# A nanobody at the surface of a B3 domain

The starting design is a nanobody that rests against strands and neighboring loops of a B3 domain-containing protein from Ericales. Every structure and outcome here is computed, and none comes from measurement.

Target: MDDLNYAPQEPEMWPVSKVLTSSDTSISNAKLHFPKHPFQDRVVEQMGADQKRTLNTDSFRLVVQVVDNDTNEHREMILTNVGCGYNLSSMWGEVIRKKNLKAKQVIRVRWADDCLHFTVPPQSD

Starting nanobody: QVQLQESGGGLVQAGGSLRLSCAASGNVSSILGTGWYRQAPGKEREFVAAILRSGDTEYADSVKGRFTISRDNAKNTVYLQMNSLKPEDTAVYYCASLNLGYWGQGTQVTVSS

Co-folded model of the target and the binder:
């Protein structure tokens, strides 16, 4: 018995989760939408000052590195402030196709090392 | 650091064409995408077109079919080919790195009727 090795639980590693909609998984739409909260607070606010300024003031488009944590593939995508939230576009359609994404799956995202990381856990309901 | 230098602006009659250039220098390998924005007098700066390192492009609806963005990797230069120009296209055109926040100084495009 070794209860002295107890440590506090780590903070949540994936601070944003979203249930994918039919629109998010539509090849013809090819855009992933994040409602403004909590994405703004937990992803955008972690970005560098220049990235936040570009995204929030005079440019609605920011190119970001997107890392698929399930496959380690890197893609460049466009993150756009659309007022009610944010759209991730450009190579998102390829992600839908390659991972065979469907509505009701859960995507989880975080900002780390100047990249947008995501995972789509297996066996999501 | 990255420096961006626009060129190719000028005065052109409606229906005419211009090609803008955006030459990048410095740590160019850090640029993930290059965009063109424009600002007309008394208006907010607006998105025109973007090209990503991957080659993917995006255009504002107001310029689709008339403007083409392209890249010459050997020269580290991004081009904006502007055809069928209209007086409404009159603006200062800026190139920008879309991931780094660097902007060029701008180049004036004036389209006369």
């Amino acid at each position: 018995m070794d209860d002295l090795n107890y440590a506090p639980q780590e903070p949540e590693m994936w601070p944003v989760s979203k249930v994918l909609t039919s629109s998010d998984t539509s090849i013809s739409n090819a855009k992933l939408h994040f409602p403004k909260h909590p994405f703004q607070d937990r992803v955008v606010e972690q970005m560098g000052a220049d990235q936040k300024r570009t995204l929030n003031t005079d440019s609605f488009r920011l190119v970001v590195q997107v890392v698929d944590n399930d496959t380690n593939e890197h893609r460049e995508m466009i993150l756009t402030n659309v007022g009610c939230g944010y759209n991730l576009s450009s190579m998102w359609g390829e992600v839908i196709r390659k991972k065979n994404l469907k509505a009701k799956q859960v995507i989880r995202v975080r900002w780390a090392d100047d990249c947008l990381h995501f995972t789509v856990p297996p066996q999501s309901d | 650091q990255v420096q961006l230098q626009e060129s190719g602006g000028g005065l052109v009659q409606a229906g005419g064409s211009l090609r803008l250039s955006c030459a990048a220098s410095g740590n160019v390998s850090s640029i993930l995408g290059t965009g063109w924005y424009r600002q007309a007098p008394g208006k907010e700066r607006e998105f025109v077109a973007a090209i990503l390192r991957s080659g993917d492009t995006e255009y504002a609806d107001s310029v689709k079919g008339r403007f083409t963005i392209s890249r010459d990797n050997a020269k580290n230069t991004v081009y904006l080919q502007m055809n069928s120009l209209k007086p409404e296209d009159t603006a200062v055109y800026y190139c920008a790195s879309l991931n780094l926040g660097y902007w060029g100084q701008g180049t004036q495009v004036t389209v006369s009727s």

Numbering runs sequentially along each chain, without an antibody scheme. The binder's L32, L52 and L98, from loops CDR1, CDR2 and CDR3 respectively, gather around target V63, and L98 also hydrogen-bonds to it backbone to backbone. Binder R53 and E58 form salt bridges with target E76 and R61, while framework residues Y37 and F47 lean on target S59 and R61.

## Trial 1: D to S at position 56

What does a small, neutral serine do in CDR2? Computed binding is essentially unchanged, so the starting design stays. D56 hydrogen-bonds to target S90, whereas serine only grazes S90 and M91, suggesting that this bond is dispensable.

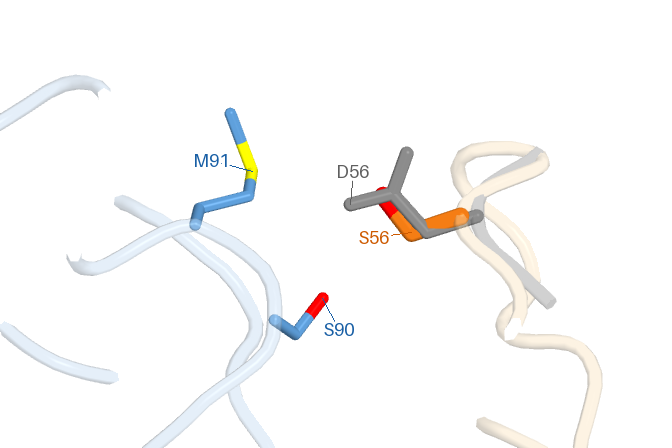
D to S at position 56, with the old side chain gray, the new one orange, and target S90 and M91 blue. Throughout, dashed lines are the polar contacts of just the one model drawn; some don't hold up in repeat predictions, and the text doesn't count them.

## Trial 2: S to R at position 54, E to L at 58, L to W at 98

How do arginine, leucine and tryptophan fare together? Predicted affinity falls sharply, and no reliable pose emerges. L58 cannot keep the salt bridge to target R61, and W98 may crowd target V63, but neither is tested alone.

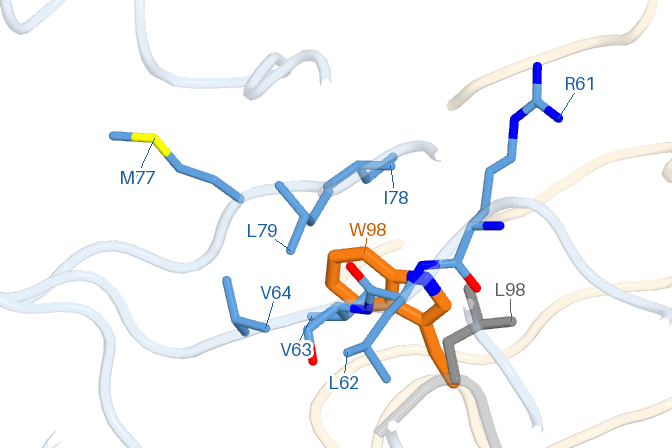
L to W at position 98, overlaid on the earlier pose near target R61, V63 and I78.

## Trial 3: D to R at position 56, E to T at 58, L to Q at 98

What if two acids and a leucine are replaced? The variant ranks far lower, with no dependable placement. Possible causes include removing the acid facing target R61 and putting a polar group against hydrophobic target V63.

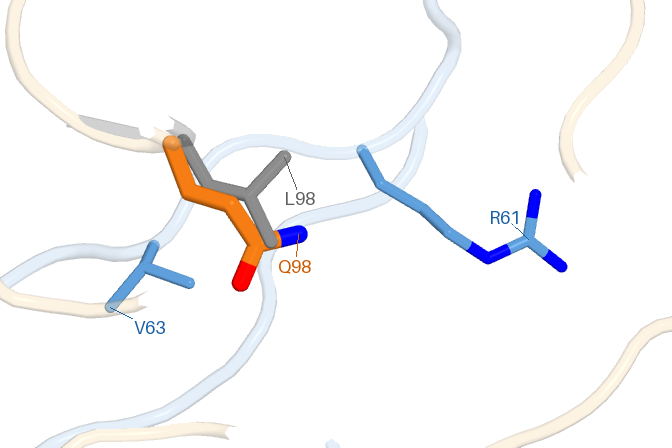
L to Q at position 98, overlaid on the earlier pose beside target R61 and V63.

## Trial 4: L to S at position 32, L to F at 52, S to A at 54

What comes of resizing side chains in CDR1 and CDR2? Computed binding goes down steeply, leaving the pose uncertain. Both original leucines touch target V63, and a polar serine and a broad ring may fit that surface poorly.

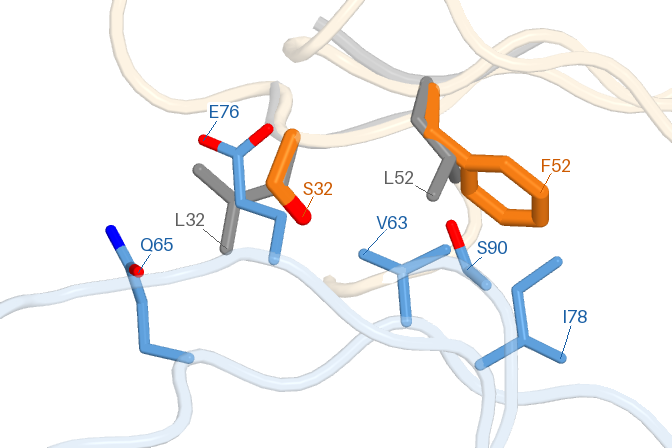
L to F at position 52 and L to S at 32, overlaid on the earlier pose near target V63, E76 and I78.

## Trial 5: G to P at position 33, E to N at 58, G to A at 101

What happens when two glycines and an acid give way? The predicted effect is strongly negative, and the binder finds no clear seat. Asparagine lacks the charge that pairs with target R61, while replacing glycines may restrict the loops.

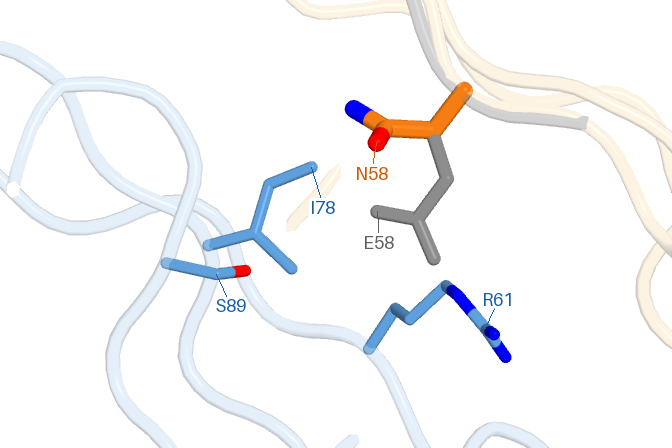
E to N at position 58, overlaid on the earlier pose by target R61, I78 and S89.

## Trial 6: D to L at position 56

How does leucine alone compare with aspartate? It is predicted to destabilize the complex severely, and no trustworthy pose remains. Serine gives up the hydrogen bond to target S90 harmlessly, so leucine's hydrophobic bulk is the likelier problem.

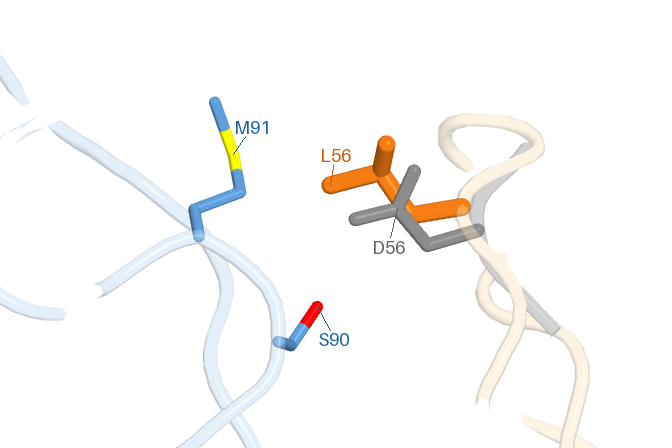
D to L at position 56, beside target S90 and M91.

## Trial 7: S to R at position 29, T to W at 34, D to E at 56

What do three larger side chains bring? Predicted affinity rises greatly, making this the best design so far. E56 lies against target M91 instead of bonding to S90. Binder R45, L52 and N99 gain contacts with target F60, E76 and V63, respectively. Neither R29 nor W34 touches the target consistently, so any contribution from them may be indirect. No mutation can take sole credit.

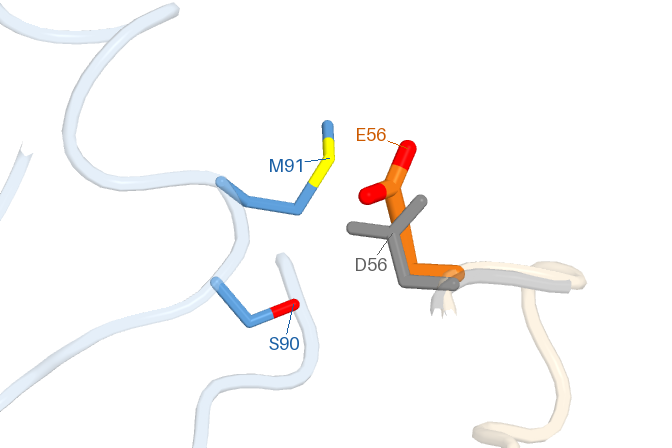
D to E at position 56, beside target S90 and M91.

## Trial 8: L to I at position 52

Does moving a side chain's branch point matter? Computed binding goes up, and isoleucine is carried forward. It keeps leucine's contacts with target V63, E76 and I78 but drops M77. Branching nearer the backbone may suit this strand surface, although the contacts alone do not explain the gain.

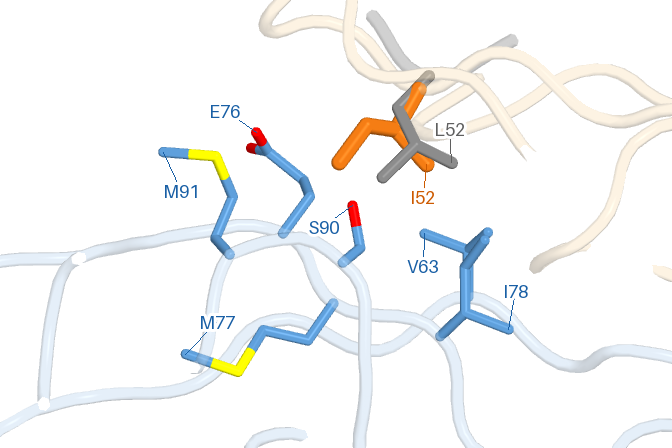
L to I at position 52, among target V63, E76, M77 and I78.

## Trial 9: S to R at position 30, L to A at 32, E to S at 56

How does another arginine combine with two smaller residues? The variant ranks higher and becomes the best design so far. A32 touches target V63, where L32 was by now meeting E76. S56 trades contact with target M91 for a hydrogen bond to the S90 backbone, which binder E58 also gains. Binder Y37 switches its hydrogen bond from the backbone of target R61 to that of S59. R30 makes no lasting contact, and the individual contributions remain unresolved.

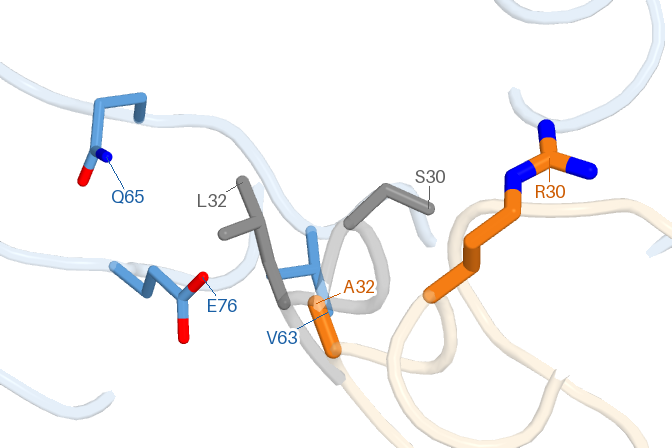
L to A at position 32 and S to R at 30, with target V63, Q65 and E76.

## Trial 10: I to L at position 52, R to K at 53, S to F at 56

What do two conservative swaps and a ring do in CDR2? Predicted affinity falls a long way. Lysine keeps the charge but loses arginine's salt bridge to target E76. F56 rests on target I78 and S90 without serine's hydrogen bond, and L52 undoes an earlier gain.

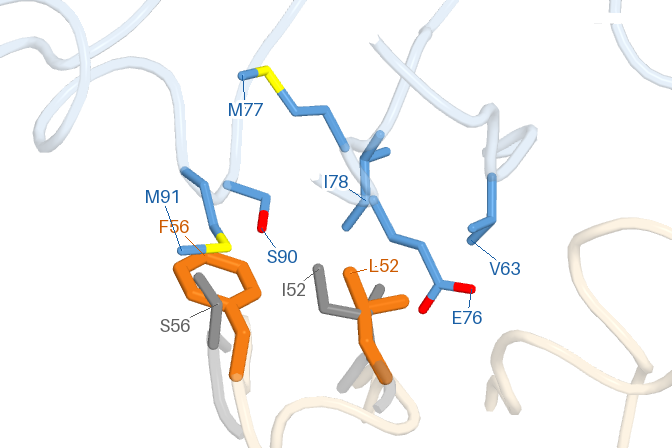
I to L at position 52 and S to F at 56, near target V63, I78 and S90.

## Trial 11: A to L at position 32, W to T at 34, I to L at 52

What if three starting residues return? The design ranks much lower. L32 still meets target V63, T34 has no stable contact, and L52 touches more of the target than isoleucine does. Yet binder E58 loses a hydrogen bond to target S90, and binder R53 and S56 lose packing, so broader contact at one position may cost its neighbors.

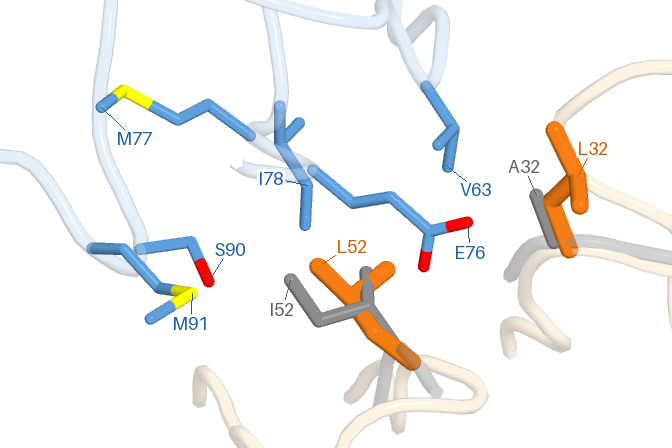
I to L at position 52 and A to L at 32, near target V63, E76 and I78.

## Trial 12: S to G at position 56, L to R at 98, G to T at 101

How does glycine in CDR2 pair with a more polar CDR3? Computed binding goes far down, and the pose is unresolved. Placing a charge where L98 meets target V63 is one plausible cause.

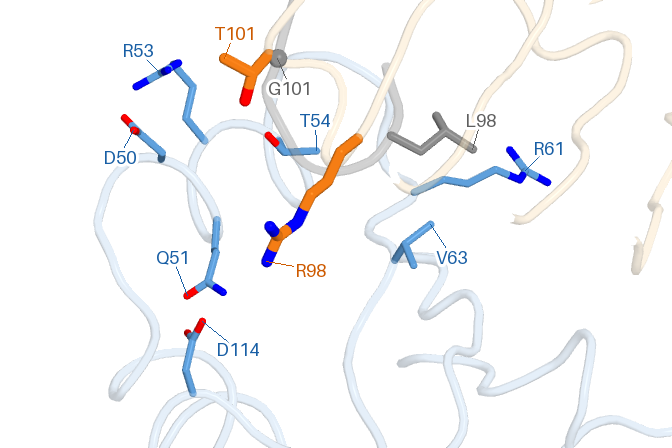
L to R at position 98 and G to T at 101, overlaid on the earlier pose near target T54, R61 and V63.

## Trial 13: I to V at position 52, L to G at 98, G to L at 101

What follows from redistributing hydrophobic bulk? The predicted effect is heavily negative. G98 keeps the backbone hydrogen bond to target V63 but has no side chain to cover it. The binder shifts, and its A32 and Y37 let go of target V63 and S59. The backbone bond alone seems insufficient to hold this variant in place.

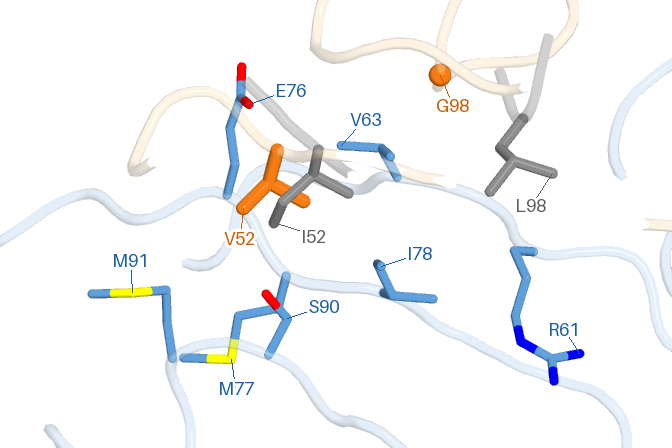
I to V at position 52 and L to G at 98, with target V63, E76 and I78.

## Trial 14: R to S at positions 29 and 30, S to I at 56

What if CDR1 sheds its arginines while CDR2 gains isoleucine? Predicted affinity falls. I56 touches target S90 and M91 but cannot make serine's hydrogen bond. Positions 29 and 30 have no regular contact either way, though their lost charge could matter.

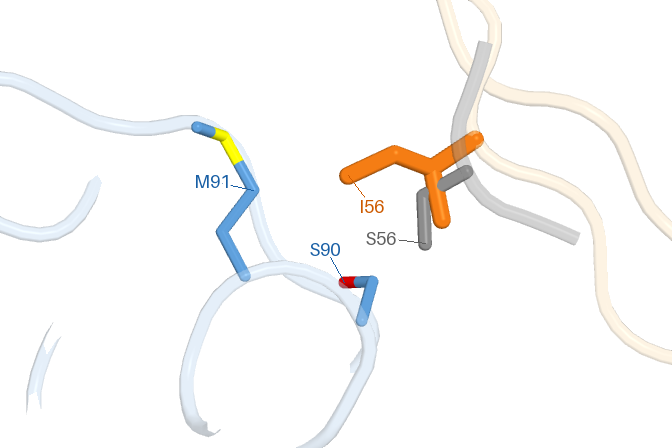
S to I at position 56, beside target S90 and M91.

## Trial 15: S to D at position 54

How does an extra acid in CDR2 fare? It is predicted to destabilize the complex greatly. Aspartate presses against target M91, which serine only brushes, while binder S56 loses packing with target S90 and binder Y37 moves from target S59 to F60 and R61. Holding a charge against methionine may be costly.

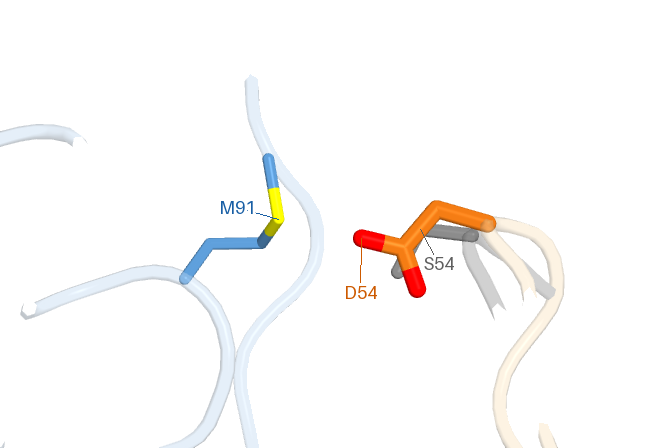
S to D at position 54, beside target M91.

## Trial 16: S to Y at position 54, L to W at 98, G to Y at 101

What do three aromatic residues offer? The variant ranks far lower and has no convincing pose. Crowding is plausible, including around target V63, but the cause cannot be isolated.

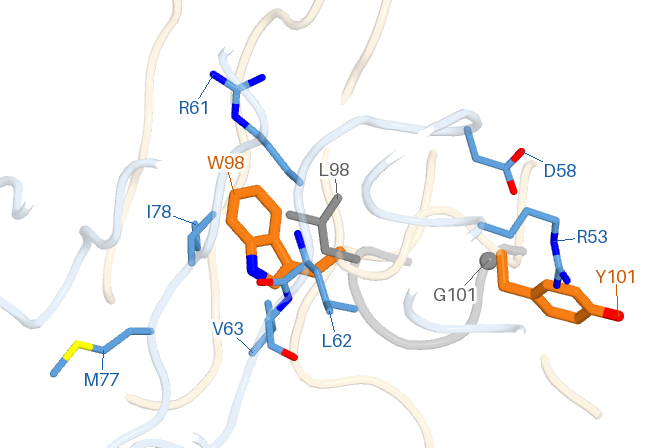
L to W at position 98 and G to Y at 101, overlaid on the earlier pose near target D58, R61 and V63.

## What this target wants from a binder

The best design overall comes from trial 9, carries the gains of trials 7 and 8, and ranks far higher than the start.

Final nanobody: QVQLQESGGGLVQAGGSLRLSCAASGNVRRIAGWGWYRQAPGKEREFVAAIIRSGSTEYADSVKGRFTISRDNAKNTVYLQMNSLKPEDTAVYYCASLNLGYWGQGTQVTVSS

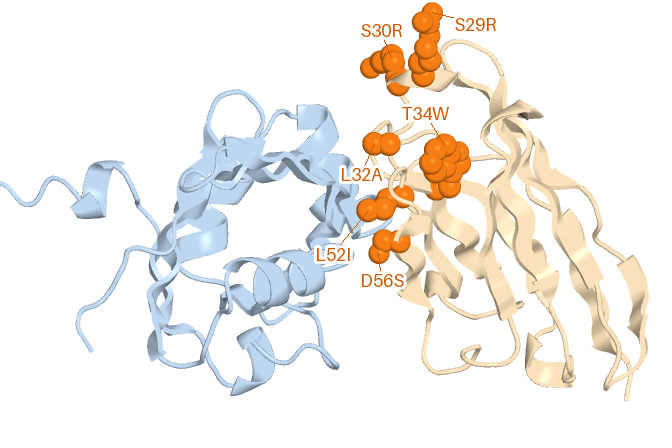
The whole final complex, with the target pale blue, the binder pale orange and side chains that differ from the start as orange spheres.

The predictions favor compact hydrophobic side chains over the target's strands: binder A32 and L98 on V63, and I52, in preference to leucine, on I78. L98 also supplies a backbone hydrogen bond.

Around that patch, they favor polar partners: binder R53 pairing with target E76, S56 bonding to the target's S90 backbone, and E58 bonding to target S89 and S90. Framework aromatics complete the interface, with Y37 on target S59, F47 on target R61, and W103 on target D58 and S59.

The clearest things to avoid, each tested alone, are leucine at binder position 56 and aspartate at 54. The predictions also disfavor every variant that replaces binder R53, E58 or L98, although those mutations always come with others.